# Side-chain changes in an antibody Fv designed against archaeal CspA

The target is CspA, an archaeal protein containing a cold-shock DNA-binding domain: MPQGTVKWFNRVKGFGFIEKEDGNDVFVHKSDVSGTIDEGDEVEYELGESPDGRACATNVSKVE

The starting binder is an antibody Fv: VH: QVQLVQSGAEVKKPGASVKVSCKAFGYTFTDYDMHWVRQAPGQGLEWVGWIDPADVVTNYAQKFQGRVTMTRDTSISTAYMELSRLRSDDTAVYYCARKSIYWKKLDIWGQGTMVTVSS VL: DIQMTQSPSSVSASVGDRVTIACRASESVRDFVNWYQQRPGKAPQLLIYAASRLQSGVPSRFSGSGSGTDFTLTINSLQPEDFATYYCQQSFADEDTFGGGTKLEIK

Predicted starting complex, target first:
């Protein structure tokens, strides 16, 4: 699975961004996260698409 | 088919409270946040706050902290906004609007509820 | 909170004209900007979301552009039904905020 770094995450609104290895960001919603994530966390994820067509990270979990 | 239907116009005196309802049709009520936006006569749109109907998490604009309460009844797919200690500058049309999770857009709006605060 | 400064506050135009409305955020909102149309006496209706995406059912003469802090709504070849007030809105921050509105009037 690809790995990236959580760039930031807003816990109130329940979304954030993961910086991919290529330096580009991908959107993440809390419903696609196992456990909790925060700025600076290393995560693994899959690239996917939301039900309404937004490119997003899925199956997101903290590495270690 | 997807729509939000709000309660009727209200006339209130200063110091009173008002509770506006917003009933959702045609979608799963708990899948979307419900936002409240008001518009004073001749003025622009002003965001009041939102509620996540699944778990009753709320977020209010700082201007309304302490005076607004947002609730819901999932058994009838209805959101509520209560504004207390009313004053004349609370006179406005109050809208509910649902917000999509991933695109963060207010795609369906209620018809609005006029709340008039006068002596 | 993030302020949305919308300009102009009003514009006079004729049917068939092209109109551009600007919106500036006080700090980056990435692409989380939506545009709404409000006809007199009616609720707002969504036109554009994610800065440039056209909402289903909205005519293709409406388009949006921008990212970060500077955003525009463009209406090509104005129609009589387009005379309304237009609002931008950011949905990035904890408090959503609207621009002050742009009233589009018949010349």
């Amino acid at each position: 699975m690809p790995q990236g770094t959580v760039k930031w995450f807003n816990r109130v609104k329940g979304f954030g961004f993961i910086e991919k290895e290529d330096g580009n960001d991908v959107f993440v919603h809390k419903s696609d996260v196992s456990g909790t994530i925060d700025e600076g966390d290393e995560v693994e994820y899959e690239l996917g698409e939301s039900p309404d067509g937004r490119a997003c990270a899925t199956n997101v979990s903290k590495v270690e | 088919q997807v729509q939000l239907v709000q309660s009727g116009a209200e006339v209130k005196k200063p110091g009173a409270s008002v509770k506006v309802s917003c009933k959702a049709f045609g979608y799963t009520f708990t899948d979307y946040d419900m936002h409240w936006v008001r518009q004073a006569p001749g003025q622009g749109l002003e965001w009041v706050g939102w509620i996540d109907p699944a778990d009753v998490v709320t977020n209010y604009a700082q201007k309304f902290q302490g005076r607004v309460t947002m609730t819901r009844d999932t058994s009838i797919s209805t959101a509520y906004m209560e504004l207390s200690r009313l004053r004349s500058d609370d006179t406005a049309v109050y809208y509910c609007a649902r917000k999509s999770i991933y695109w963060k857009k207010l795609d369906i709006w209620g018809q609005g509820t006029m709340v008039t605060v006068s002596s | 909170d993030i302020q949305m400064t919308q300009s102009p506050s009003s514009v006079s135009a004729s049917v068939g004209d092209r109109v551009t409305i600007a919106c500036r955020a006080s700090e980056s909102v990435r692409d989380f900007v939506n545009w709404y149309q409000q006809r007199p006496g009616k609720a707002p209706q969504l036109l554009i979301y994610a800065a440039s995406r056209l909402q289903s059912g909205v005519p293709s003469r409406f388009s949006g552009s921008g990212s970060g802090t500077d955003f525009t709504l463009t209406i090509n070849s104005l129609q009589p039904e387009d005379f309304a007030t237009y609002y931008c809105q950011q949905s990035f921050a904890d408090e959503d905020t609207f621009g002050g509105g742009t009233k589009l009037e018949i010349k």

The site on CspA includes strands that display Trp8, Phe15, Phe17, Phe27 and His29, a largely aromatic surface. Loops contribute Val12 and Lys13, the stretch from Lys30 to Asp32, and Pro51 and Asp52. In the starting design, CDR-H3 reaches from target Phe15 to the segment between Ser50 and Arg54, and CDR-H2 rests against target Val12. CDR-L1 covers the target's phenylalanines, while CDR-L3 runs past its Trp8, Asn10 and Lys13.

Binder residues are labelled VH or VL and numbered sequentially along each chain, not by an antibody scheme. All structures and binding effects here are computed estimates that experiments would have to confirm.

## VH I101V

VH Ile101, in CDR-H3, lies against target His29, and valine shortens it by one carbon. If this mutation is introduced, predicted binding stays about the same.

Valine still reaches target His29, which probably explains the tolerance. A salt bridge also appears between VH Asp52 and target Lys30, without evident benefit. The starting design remains the running best.

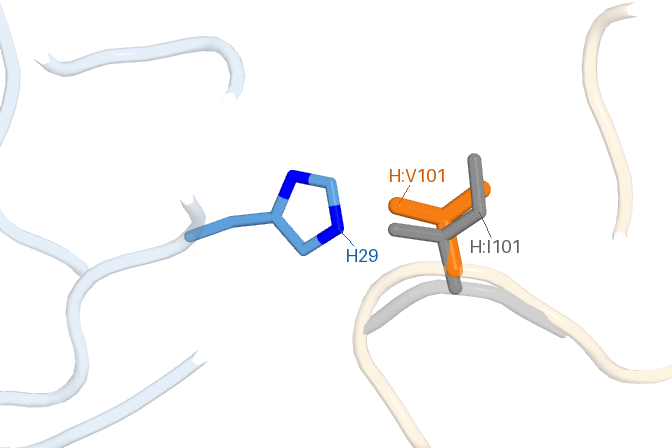
VH I101V beside target His29, with the old side chain in gray, the new one in orange and the target in blue. These views use one predicted model apiece and draw its polar contacts as dashes; the description keeps to bonds found in a majority of the models.

## VL D94T

VL Asp94, in CDR-L3, forms a hydrogen bond with target Asn10. Threonine removes the charge but remains polar. The predicted effect on binding is neutral, and the mutation is not kept.

Threonine makes the hydrogen bond too, suggesting that a polar group is enough for this contact.

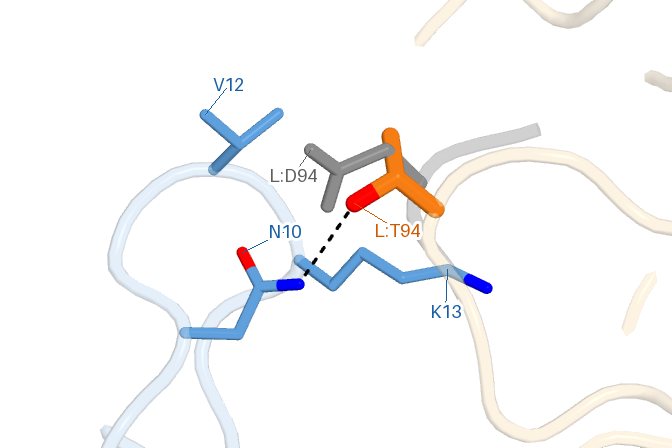
VL D94T with target Asn10, Val12 and Lys13.

## VH I101A

Alanine cuts VH Ile101, the neighbor of target His29, back to a methyl group. Taken alone, this variant is expected to bind about as tightly as the running best.

Even alanine touches the histidine, so the bulk of isoleucine seems unnecessary in this background. The running best is unchanged.

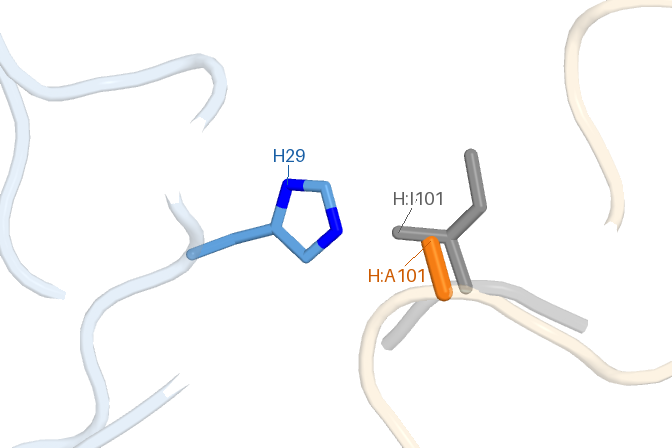
VH I101A next to target His29.

## VH W103Y

VH Trp103, in CDR-H3, lies along target Asp52, Gly53 and Arg54 and forms a hydrogen bond to the backbone of that aspartate. With tyrosine in its place, the variant is a worse predicted binder than the running best.

The variant cannot be placed reliably on the target, so its contacts are unknown. Tyrosine may be unable to reproduce the indole's combination of a broad face and a well-placed donor. Tryptophan stays.

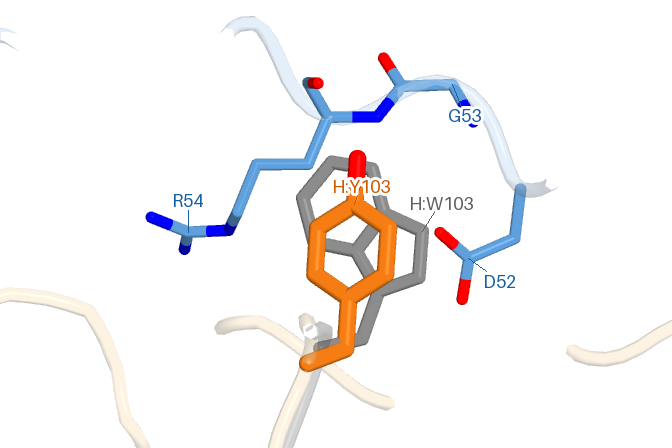
VH W103Y with target Asp52, Gly53 and Arg54.

## VH K104Q

VH Lys104, in CDR-H3, leans on target Phe15. Glutamine offers a fairly long side chain without the charge. Modelling suggests that this mutation greatly enhances recognition of the target.

Glutamine keeps the contact with target Phe15, while VL Phe32 loses touch with target Phe27, so added packing does not explain the gain. Electrostatics may: target Lys13 is nearby and already close to VH Lys99, and removing a positive charge could ease repulsion. VH K104Q becomes the running best.

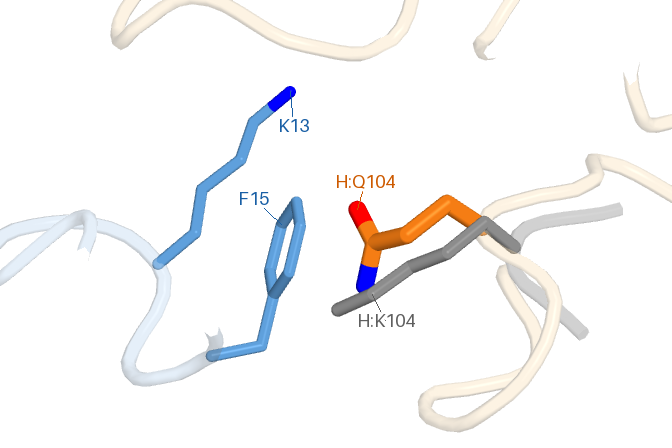
VH K104Q near target Lys13 and Phe15.

## VH Y102F

In the running best, VH Tyr102 of CDR-H3 nestles among target Phe27, Ser50, Pro51 and Cys56, with a hydrogen bond to target Asp32 and a backbone hydrogen bond to target Arg54. If phenylalanine replaces it, removing only the hydroxyl, binding is predicted to weaken.

The ring keeps its packing and adds target His29 and Arg54. The backbone bond survives, but the bond to target Asp32 is gone. That polar contact appears to be worth more than the extra packing, and tyrosine is retained.

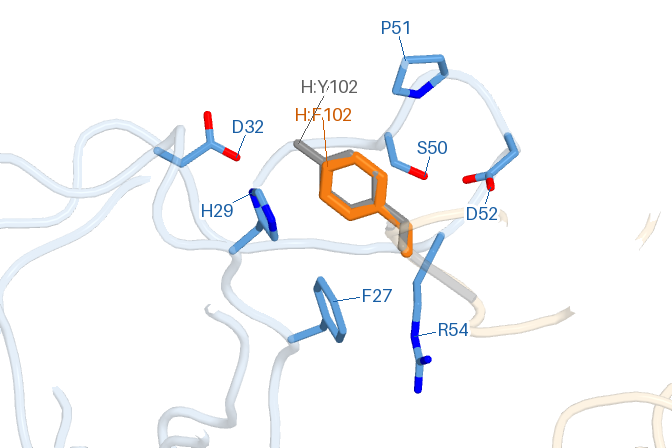
VH Y102F among target Phe27, His29, Asp32, Ser50, Pro51 and Arg54.

## VH D52A

VH Asp52, in CDR-H2, forms a salt bridge with target Lys30 in the running best. Changing it to alanine has no appreciable effect on computed binding.

Alanine makes no lasting contact with the target. The bridge probably contributes little overall, as often happens when charged groups can interact with water just as well. The mutation is set aside.

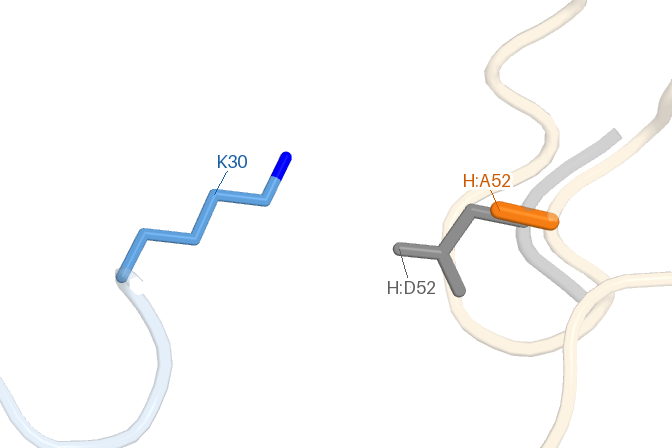
VH D52A beside target Lys30.

## VH Q104G

VH Gln104 rests on target Phe15, and glycine removes the side chain entirely. On its own, this mutation is expected to make binding far weaker than in the running best.

Glycine has no persistent target contact, and a new hydrogen bond from VH Trp103 to target Asp52 does not compensate. Losing lysine's charge is evidently not sufficient here. The position probably also needs a side chain to cover the phenylalanine, and glycine may loosen the loop. Glutamine stays.

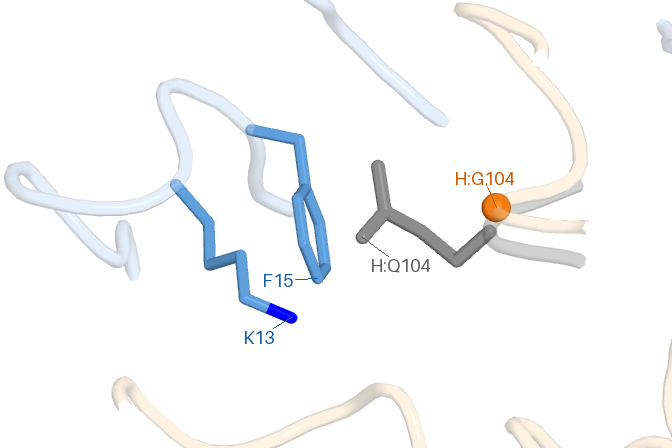
VH Q104G with target Lys13 and Phe15.

## VH I101V with K104Q present

Valine again replaces VH Ile101 against target His29, now with glutamine at VH position 104. This variant is a better predicted binder than the running best.

Valine holds the histidine contact, and neighboring VH Tyr102 gains a hydrogen bond to target Ser31. The smaller side chain may let the tyrosine settle differently in this background. Since the same mutation is neutral in the starting design, its value seems to depend on the surrounding loop. The running best is now VH I101V+K104Q.

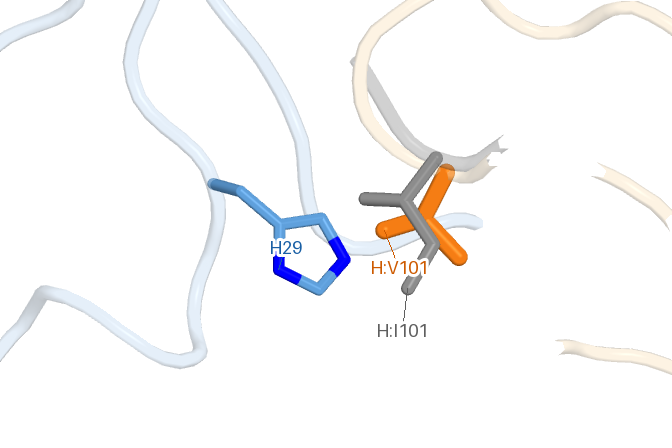
VH I101V shown against target His29.

## VL S91H

VL Ser91, in CDR-L3, makes a backbone hydrogen bond with target Lys13. Histidine puts a ring in place of its small side chain. The model suggests that this hinders recognition of the target.

The backbone bond persists, but contacts shift elsewhere. VH Ser100 loses its hydrogen bond to target Asp52, and VH Tyr102 trades target His29 for Cys56. VL Phe32 gains target Trp8, and VH Lys99 is no longer close to target Lys13. The added bulk may disturb how the neighboring loops sit, so serine is retained.

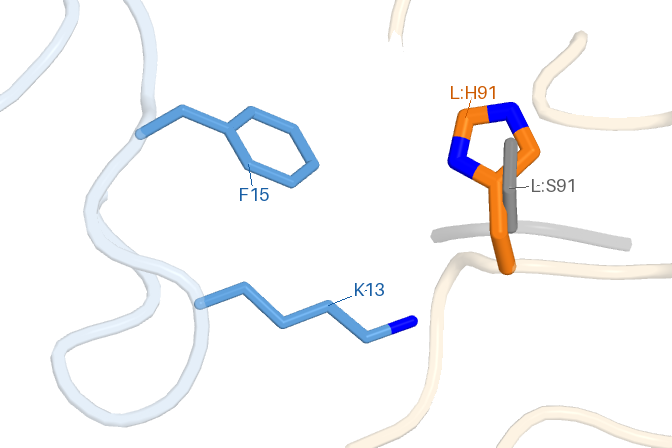
VL S91H near target Lys13 and Phe15.

## VH Y102D

VH Tyr102 now touches target Phe27, His29, Ser50 and Pro51, and forms hydrogen bonds with target Ser31 and Asp32. If aspartate is introduced here, predicted binding weakens sharply.

Aspartate keeps the backbone bond to target Arg54, still touches target Phe27 and bonds to target Ser50. However, it loses the target's His29, Pro51, Ser31 and Asp32, and sits against target Asp52. Lost aromatic packing, lost hydrogen bonds and charge repulsion probably combine. Tyrosine stays.

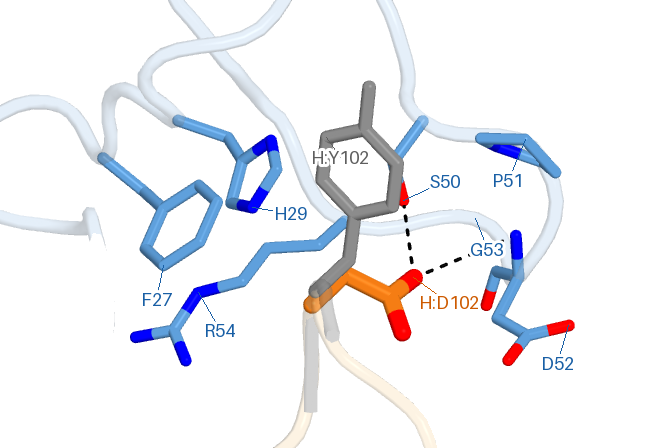
VH Y102D among target Phe27, His29, Ser50, Pro51, Asp52 and Arg54.

## VH S100D

VH Ser100, in CDR-H3, forms a hydrogen bond with target Asp52. Aspartate brings a negative charge to this position. The predicted effect on binding is favorable.

The hydrogen bond gives way to a pair of nearby like charges, which alone would look costly. But VH Lys105 now forms a salt bridge with target Asp52, and VH Tyr102 gains contact with target Cys56. The new aspartate may help arrange the loop so that these gains outweigh the repulsion. VH S100D+I101V+K104Q becomes the running best.

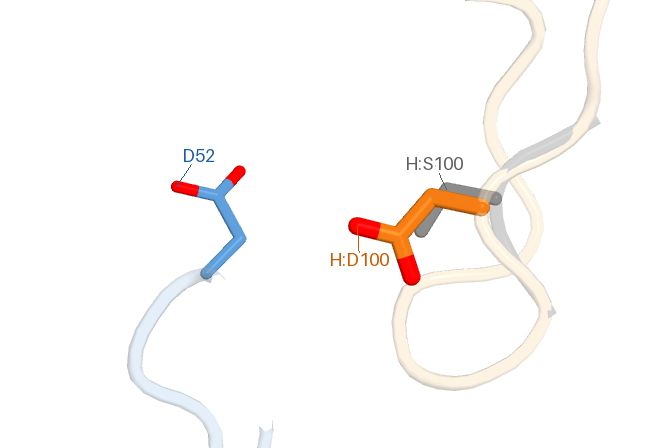
VH S100D beside target Asp52.

## VL E95H

VL Glu95 belongs to CDR-L3 but has no stable contact with the target. With histidine here, the variant is expected to bind about as tightly as the running best.

Histidine does not engage the target either, which likely explains why losing the charge matters so little. The mutation is not carried forward.

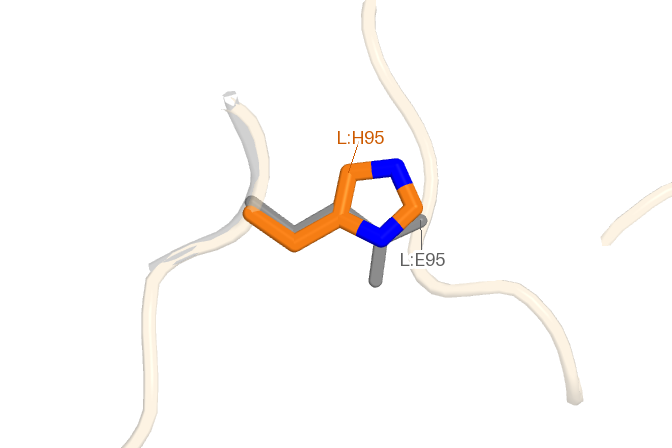
VL E95H, with no target residue near enough to be drawn.

## VL F92N

VL Phe92, in CDR-L3, sits against target Trp8 and makes a backbone hydrogen bond with target Asn10. With the smaller, polar asparagine, the variant is predicted to be as good a binder as the running best.

Both contacts survive, suggesting that an aromatic ring is optional here. The running best keeps phenylalanine.

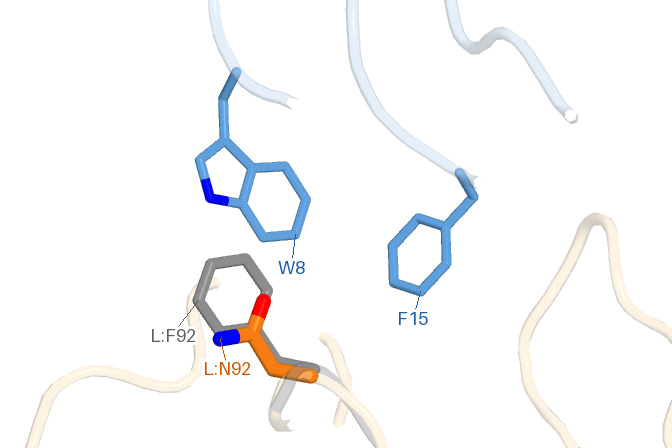
VL F92N with target Trp8 and Phe15.

## VL F92L

Leucine replaces VL Phe92 with an aliphatic side chain beside target Trp8 and Asn10. Modelling suggests that recognition of the target is essentially unaffected.

Leucine preserves both contacts and also reaches target Phe15. That extra contact apparently adds little, and the mutation is not kept.

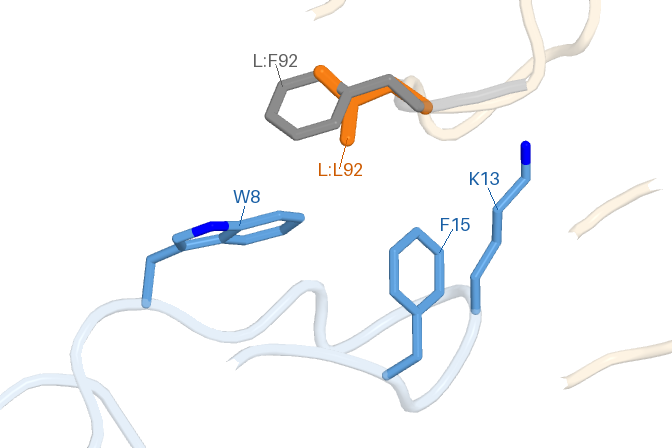
VL F92L near target Trp8, Lys13 and Phe15.

## VL F92W

Tryptophan enlarges the ring that VL Phe92 presents to target Trp8. If it is introduced, computed binding stays about the same.

It touches target Trp8 and Phe15 and keeps the backbone bond to target Asn10, while VL Arg30 loses contact with target Trp8. Every residue tried here shares the tryptophan contact and the backbone bond, which may explain the tolerance. Phenylalanine remains.

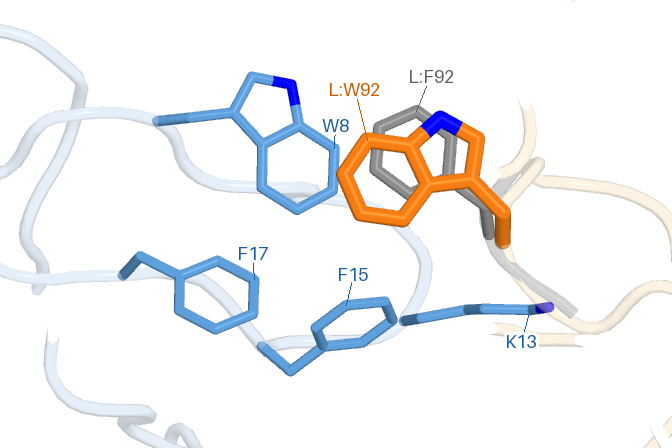
VL F92W with target Trp8, Lys13, Phe15 and Phe17.

## VL F32A

VL Phe32, in CDR-L1, lies across target Phe15 and Phe17. Alanine removes its ring. The predicted effect on binding is strongly unfavorable.

Alanine holds no consistent contact with the target, and VH Tyr102 loses target Cys56. The missing ring probably leaves a gap over the aromatic patch. Unlike the phenylalanine at VL position 92, this one appears central to the interface, and it stays.

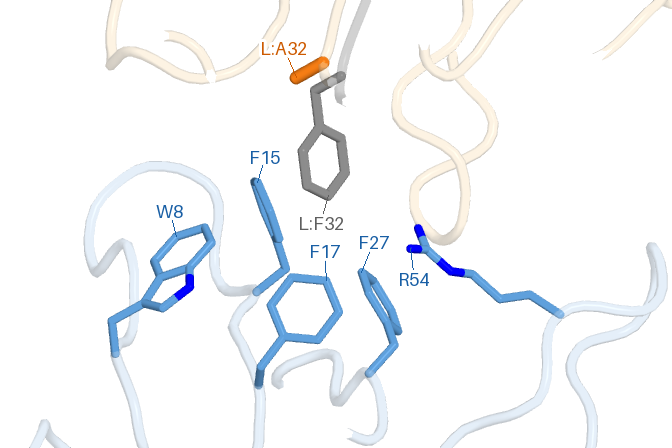
VL F32A among target Trp8, Phe15, Phe17, Phe27 and Arg54.

## VL A93Q

VL Ala93, in CDR-L3, makes a backbone hydrogen bond with target Lys13. With the longer glutamine, the variant may well bind as tightly as the running best, according to the prediction.

The bond remains and glutamine adds no contact, consistent with a position that works through its main chain. Alanine is retained.

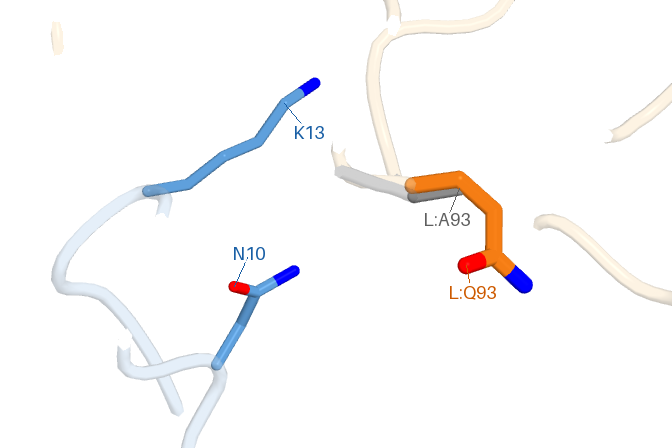
VL A93Q beside target Asn10 and Lys13.

## VH S100D+I101V+K104Q

The best design overall carries VH S100D+I101V+K104Q, all in CDR-H3, with VL unchanged. It is predicted to bind far better than the starting design, and its interface is modelled with confidence.

Its sequence is: VH: QVQLVQSGAEVKKPGASVKVSCKAFGYTFTDYDMHWVRQAPGQGLEWVGWIDPADVVTNYAQKFQGRVTMTRDTSISTAYMELSRLRSDDTAVYYCARKDVYWQKLDIWGQGTMVTVSS VL: DIQMTQSPSSVSASVGDRVTIACRASESVRDFVNWYQQRPGKAPQLLIYAASRLQSGVPSRFSGSGSGTDFTLTINSLQPEDFATYYCQQSFADEDTFGGGTKLEIK

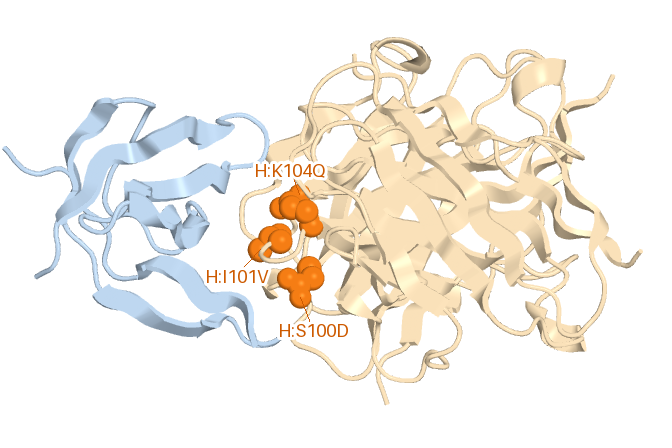
The final complex, with the target in pale blue, the binder in pale orange and the side chains that differ from the start as orange spheres.

## What CspA wants from a binder

The predictions favor an interface carried by aromatic side chains. VL Phe32 covers target Phe15 and Phe17. VH Tyr102 combines packing around target Phe27 with hydrogen bonds to target Ser31 and Asp32, and VH Trp103 fits along target Asp52 and Arg54. Even conservative aromatic swaps at these VH positions weaken predicted binding.

Around these anchors, the models favor a neutral side chain at VH 104 that is long enough to reach target Phe15, as glutamine is. With that in place, they prefer valine at VH 101, and then aspartate at VH 100, whose benefit seems indirect. VL positions 92 to 95 tolerate the substitutions tried, without predicted gain.

The predictions argue against stripping the rings from VL 32 or VH 102, placing lysine or glycine at VH 104, and putting a residue as bulky as histidine at VL 91. They also favor judging each charge together with its neighbors, since a salt bridge can be dispensable and a nearby like charge can accompany better computed binding.